The target was superoxide dismutase from Pseudomonadota: MRILCLDIPAPGASLEKYAPHLNAEALHAWGLYKSGFIRDIYFRQDRPGVAIFLECDSVDEAMSVMAEFPLAKAGLLSFECIPLGSFINWENLFAAEFKNKE

The starting design was an antibody Fv: VH: QVQLLESGGKLVKPGGSLRLSCAASGFKFRVTPMIWIRQAPGKGLEWISYISAIGVLQIYADSLMGRFTISRDNAKNSLYLQMNSLRTEDTAVYYCARYLLIRQEGNPNALAIDHWGQGTLVTVSS VL: DIVMTQSPLSLPVTPGEPASISCRSSQSLVGFDGDDMLEWYLQKPGQSPQLLIYLASNRASGVPDRFSGSGSGTDFTLKISRVEAEDAGVYYCMQDDLNRFTFGGGTKVEIK

The site comprised a helical surface of the target, roughly residues 17–35 and 60–74, and its flanking loops. Numbering runs sequentially along each chain, and binder residues are labelled heavy or light. All structures and effects on binding were computed, not measured. The starting design, which had no reliably modelled pose, was the first parent sequence.

## Variant 1

Heavy Leu111→Glu / light Asp96→Leu reduced predicted binding. The edits put a charge into CDR-H3 and took one out of CDR-L3. Neither design docked convincingly, so contacts could not explain the loss.

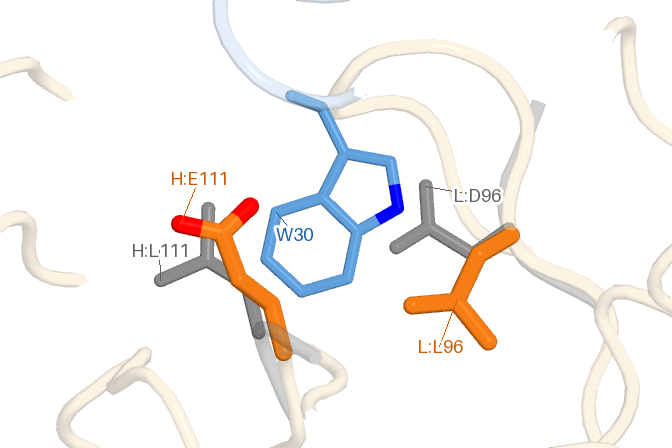
Heavy Leu111→Glu / light Asp96→Leu with target Trp30, the old binder overlaid on the new pose (old side chains gray, new orange, target blue). The close-ups each come from a single predicted structure, whose polar contacts are dashed; the description keeps to bonds found in a majority of the models.

## Variant 2

Heavy Ile54→His / light Gly31→Leu gave a large predicted gain and became the parent sequence. A defined pose emerged. In CDR-H2, heavy His54 hydrogen-bonded to target His28 and lay against His28, Gly31 and Leu32. In CDR-L1, light Leu31 covered target Ala74. Small target side chains probably left room for both residues, though their contributions could not be separated.

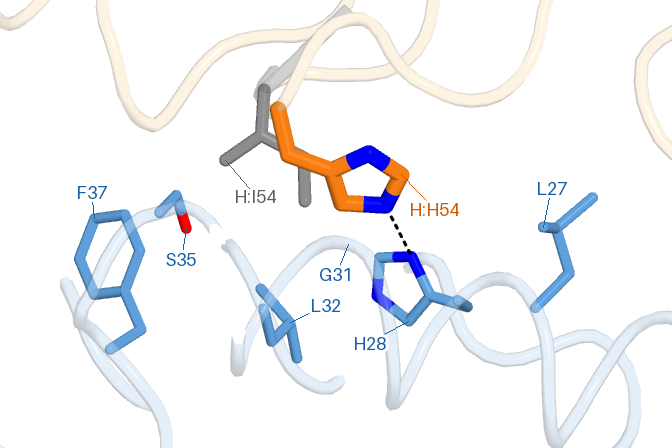
Heavy Ile54→His beside target His28, Gly31 and Leu32.

## Variant 3

With heavy Arg30→His / heavy Tyr99→Phe, predicted affinity fell. Heavy Arg30 had rested on target Phe37, whereas histidine only grazed Glu61. Heavy Tyr99 had hydrogen-bonded to and packed against target Lys73, but phenylalanine held no stable contact. The missing hydroxyl, the shorter reach of histidine, or both may have been responsible.

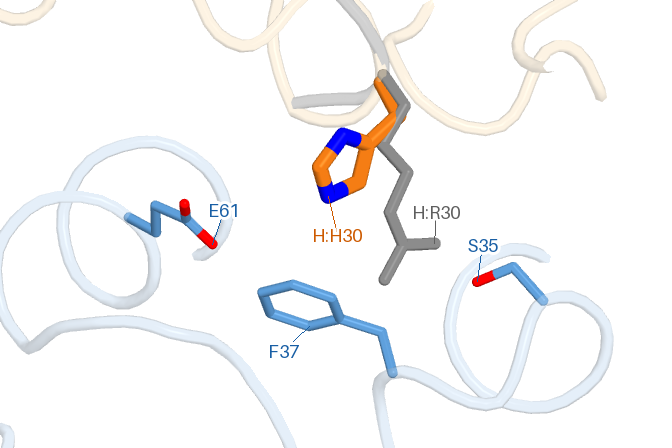
Heavy Arg30→His near target Phe37 and Glu61.

## Variant 4

Heavy Tyr50→Val / light Leu31→Tyr caused a large predicted loss, and the pose became uncertain. Heavy Tyr50 had hydrogen-bonded to target Glu68, which valine cannot do with its side chain. Tyrosine may also have been too bulky for the place light Leu31 occupied on target Ala74.

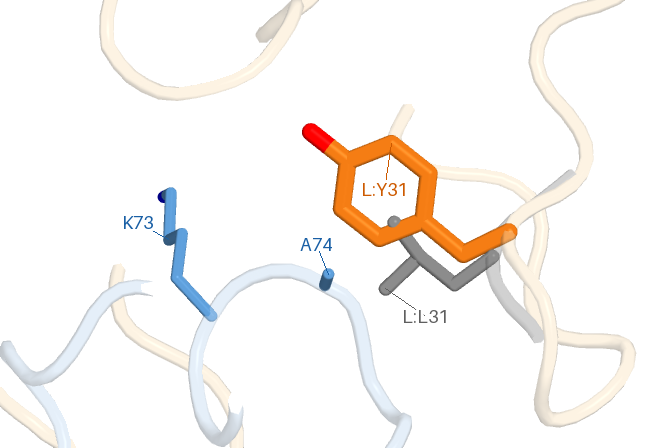
Light Leu31→Tyr near target Lys73 and Ala74.

## Variant 5

Heavy Ala53→Ser / heavy Leu111→Phe improved predicted binding, and both edits were carried forward. Serine kept the backbone hydrogen bond to target Glu68 and added one from its side chain. Heavy Leu111 had touched target Ala67 and Lys73, while the broader phenylalanine covered Ala67 and Glu68. Nearby, heavy Val31 gained a backbone hydrogen bond to target Ser64, and heavy His54 took over contact with Phe37 from heavy Arg30 and Val31. The pair seemed to seat the heavy chain better along this helix.

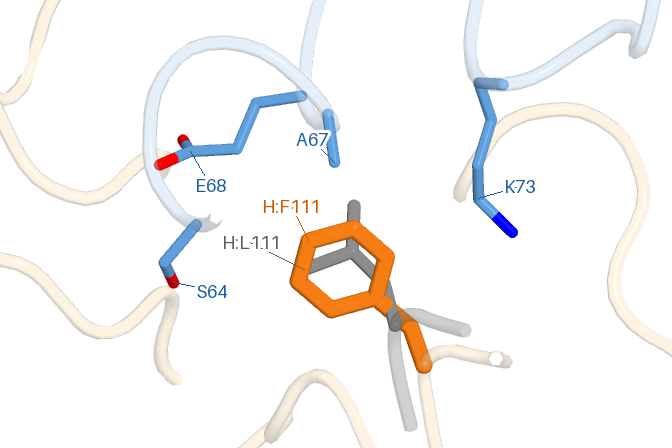
Heavy Leu111→Phe among target Ala67, Glu68 and Lys73.

## Variant 6

Predicted binding was essentially unchanged by heavy Ser53→Gly / light Asp33→Asn, and the parent sequence was retained. Glycine preserved only the backbone hydrogen bond to target Glu68, suggesting that the serine hydroxyl was dispensable. Asparagine sat against target Gly75, as aspartate had.

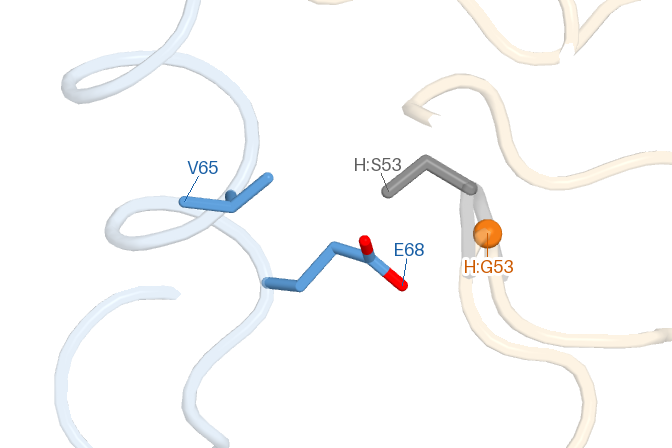
Heavy Ser53→Gly beside target Val65 and Glu68.

## Variant 7

Heavy Lys28→Leu / heavy Tyr50→Lys sharply lowered predicted affinity and left no dependable pose. Leucine could not replace the salt bridge from heavy Lys28 to target Glu61. Heavy Tyr50 had only brushed Glu68 in this parent sequence, yet both variants replacing it lost the pose. Its ring may have supported the binding loops, although neither variant tested it alone.

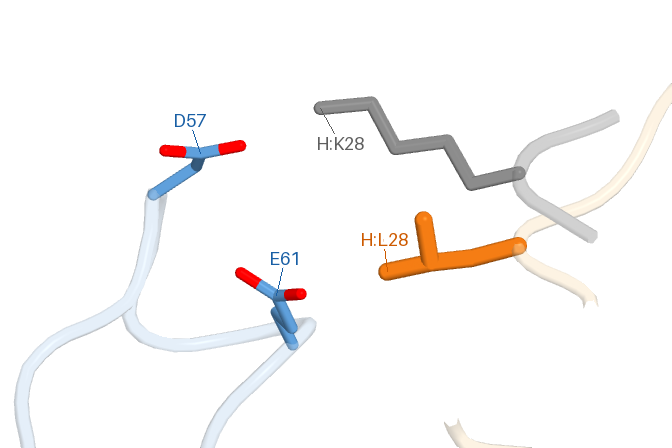
Heavy Lys28→Leu near target Asp57 and Glu61.

## Variant 8

Light Asp33→Asn / light Leu98→Met produced a predicted gain and became the parent sequence. Light residue 33 stayed against target Gly75. In CDR-L3, methionine kept leucine's contacts with target Lys73 and Ala74 and also reached Pro70, as might suit a longer, flexible nonpolar chain. That hinted at methionine as the cause, but the edit was not isolated.

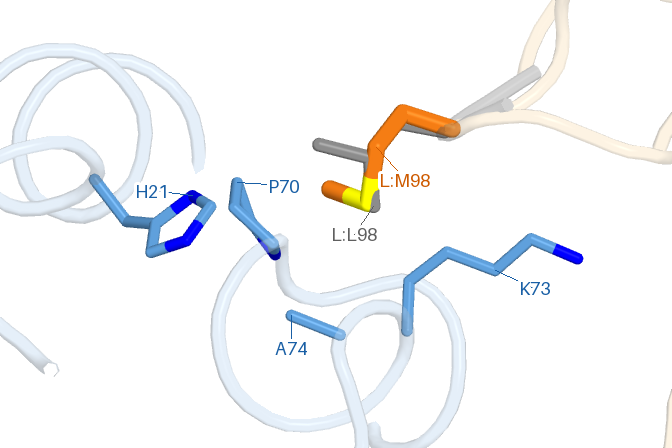
Light Leu98→Met beside target Pro70, Lys73 and Ala74.

## Variant 9

Predicted binding was greatly reduced by heavy Ser53→Phe / light Asn33→Leu. Phenylalanine touched target Leu32, Phe37, Val65 and Glu68, but gave up all hydrogen bonding to Glu68. Heavy His54 lost Leu32 and Phe37, and heavy Val31 lost its bond to Ser64. Light residue 33 shifted from target Gly75 to Ala10. The ring probably displaced its neighbours despite making new contacts itself.

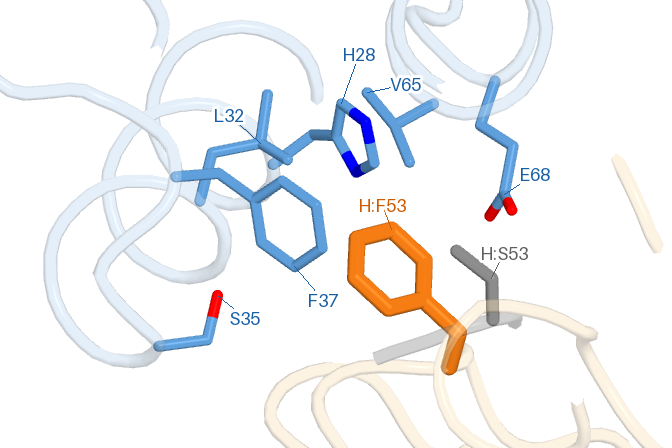
Heavy Ser53→Phe among target Leu32, Phe37, Val65 and Glu68.

## Variant 10

Heavy Lys28→Tyr / light Phe32→His brought a predicted loss. Tyrosine traded the salt bridges with target Asp57 and Glu61 for a hydrogen bond to Asp57 and packing on Glu61. Histidine kept target Lys17 and Leu76 and gained a backbone hydrogen bond with Ala74, but let go of Ala10, Gly12 and Ala13. Lost charge pairing and reduced nonpolar coverage were both plausible causes.

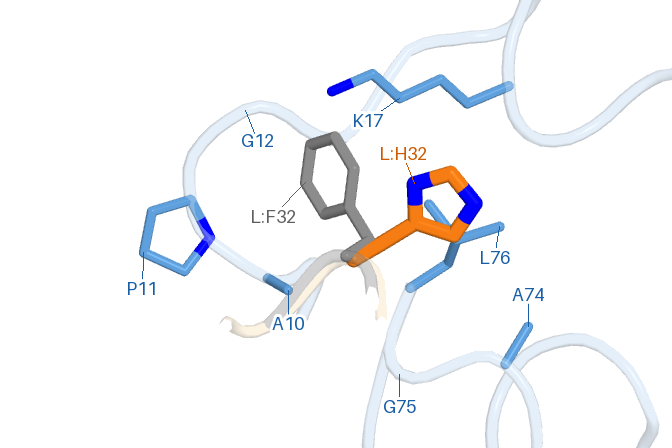
Light Phe32→His near target Ala10, Gly12, Lys17 and Leu76.

## Variant 11

Heavy Arg103→Val / light Asn99→Glu left predicted affinity about level and was not adopted. Valine lost arginine's salt bridge to target Asp60 and its contact with Met63. Glutamate pressed against target Lys73, which asparagine had only skimmed, but formed no salt bridge. Either the arginine mattered little or the edits offset each other.

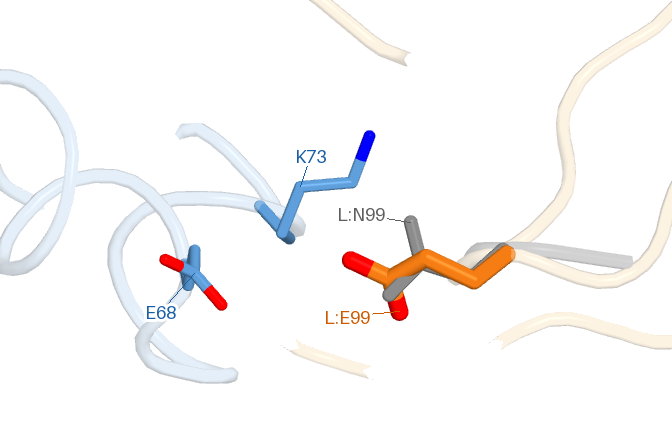
Light Asn99→Glu near target Glu68 and Lys73.

## Variant 12

Heavy Val31→Thr / light Leu31→Val made no clear difference to predicted binding, so the parent sequence stood. Threonine, shaped much like valine, kept the packing on target Glu61 and Val65 and the backbone bond to Ser64. Light Val31 still covered target Ala74. New backbone bonds from light Phe32 and Asn33 to target Ala74 and Gly75 brought no evident benefit.

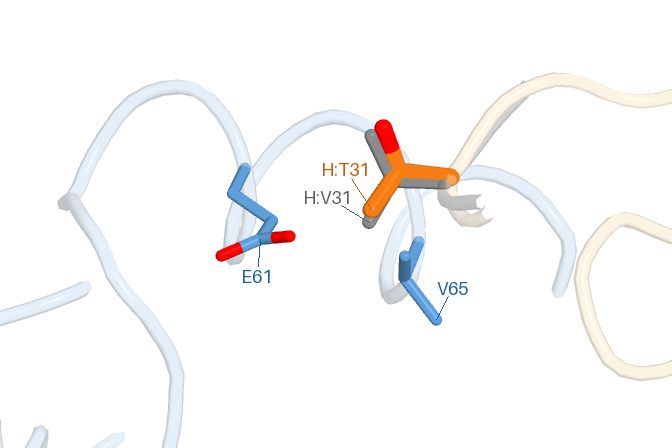
Heavy Val31→Thr against target Glu61 and Val65.

## Variant 13

After heavy His54→Leu / heavy Val56→Leu, predicted affinity held steady, and neither edit was kept. Heavy Leu54 retained target Leu32 and Phe37, exchanging Val65 for Gly31 and Ser35. Heavy residue 56 remained on target Gly31. Histidine's polar ring thus appeared unnecessary on this largely nonpolar patch.

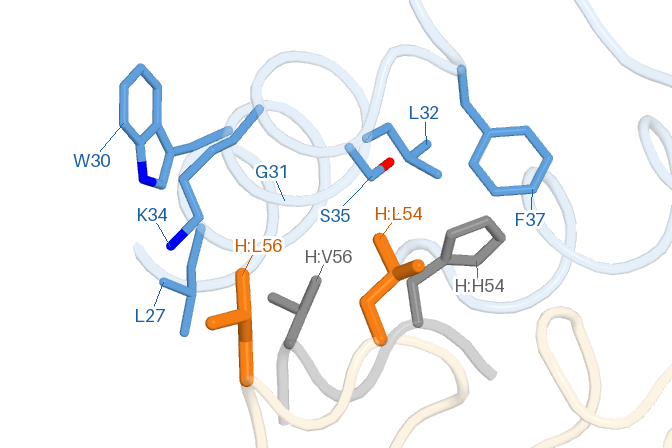
Heavy His54→Leu / heavy Val56→Leu near target Gly31, Leu32, Ser35 and Phe37.

## Variant 14

Heavy Val56→His / heavy Leu101→Tyr left predicted binding much as it was, and the parent sequence remained. Histidine extended beyond target Gly31 to Leu32 and hydrogen-bonded to His28. Tyrosine added target Met63 to leucine's contacts with Ser64 and Ala67. Both larger residues fitted, but the contacts did not explain why nothing was gained.

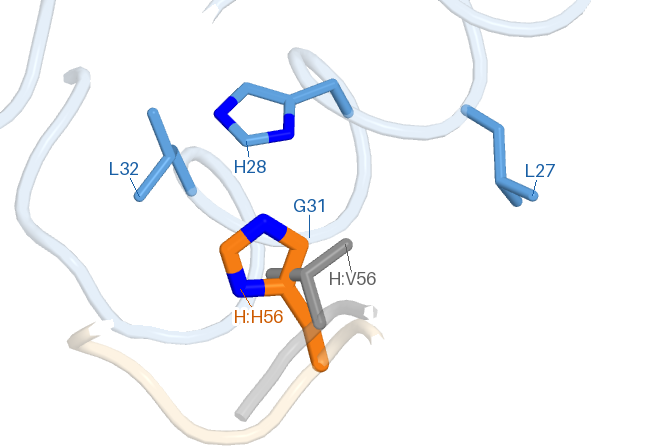
Heavy Val56→His beside target His28, Gly31 and Leu32.

## Variant 15

Predicted affinity fell with heavy Ser53→Asn / light Asn33→Gly. Asparagine maintained the hydrogen bonding to target Glu68, but heavy His54 lost Phe37 and Val65, and heavy Arg30 lost its salt bridge to Asp57. Light Gly33 no longer held target Gly75. Crowding at heavy 53 or the missing light-chain contact could have accounted for the loss.

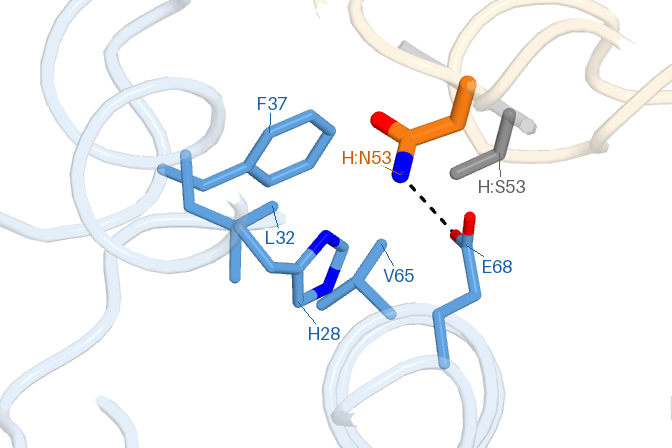
Heavy Ser53→Asn near target Phe37, Val65 and Glu68.

## Variant 16

Heavy Leu101→Thr / light Phe32→Arg led to a large predicted loss. Threonine hydrogen-bonded to target Ser64 but no longer reached Ala67, and heavy Val31 lost its own bond to Ser64. Arginine abandoned target Ala10, Gly12 and Ala13 and brought a positive charge close to Lys17. Repulsion probably compounded the loss of nonpolar packing.

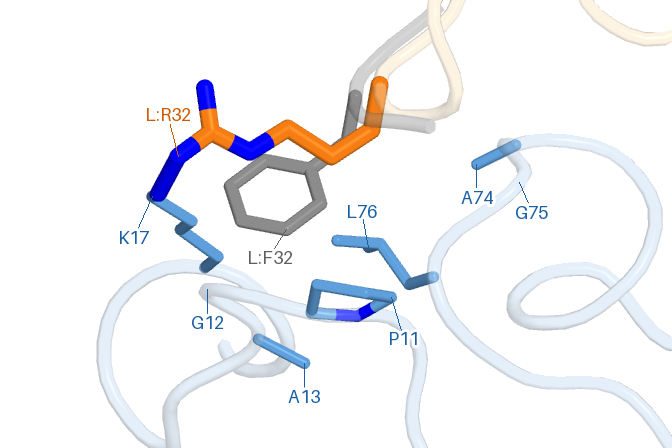
Light Phe32→Arg near target Gly12, Ala13, Lys17 and Leu76.

## The resulting design

Variant 8 was the best overall, with a confidently modelled interface and a large predicted gain over the start. It carried heavy Ala53→Ser / Ile54→His / Leu111→Phe and light Gly31→Leu / Asp33→Asn / Leu98→Met.

Its sequence was: VH: QVQLLESGGKLVKPGGSLRLSCAASGFKFRVTPMIWIRQAPGKGLEWISYISSHGVLQIYADSLMGRFTISRDNAKNSLYLQMNSLRTEDTAVYYCARYLLIRQEGNPNAFAIDHWGQGTLVTVSS VL: DIVMTQSPLSLPVTPGEPASISCRSSQSLVLFNGDDMLEWYLQKPGQSPQLLIYLASNRASGVPDRFSGSGSGTDFTLKISRVEAEDAGVYYCMQDDMNRFTFGGGTKVEIK

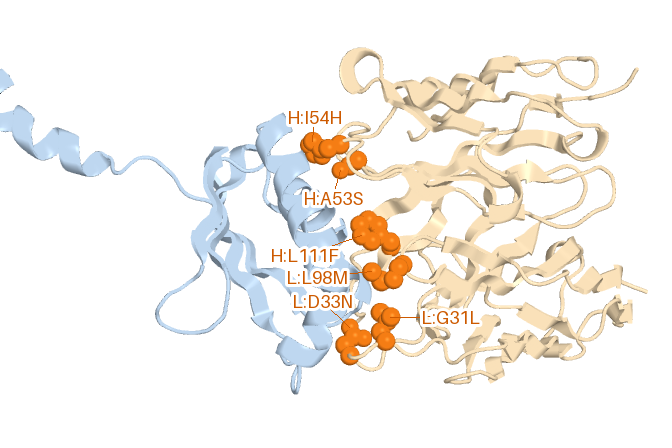
The final complex, with the target pale blue, the binder pale orange and side chains differing from the start as orange spheres.

## What the target wants

Because edits came in pairs, each positional preference was an inference. On the heavy chain, the predictions favored positive residues at 28 and 30, facing target Asp57 and Glu61, and a small residue at 53 with its backbone bonded to Glu68. Histidine or leucine suited heavy 54 over target Leu32 and Phe37. Leucine or tyrosine at heavy 101 and phenylalanine at 111 covered the helix around target Ala67. Tyrosine was favored at heavy 50 and 99, the latter bonding to target Lys73.

On the light chain, the predictions favored leucine or valine at 31 against target Ala74, phenylalanine at 32 between the Ala10–Ala13 loop and Leu76, and asparagine or aspartate at 33 beside Gly75. Aspartate at light 96 paired with target Lys73, and methionine at 98 reached Pro70.

The predictions argued against bulk at heavy 53 or light 31, positive charge beside target Lys17, and removing heavy Lys28, heavy Tyr50 or light Phe32. Added contacts did not reliably raise predicted affinity, particularly when neighbouring residues lost theirs.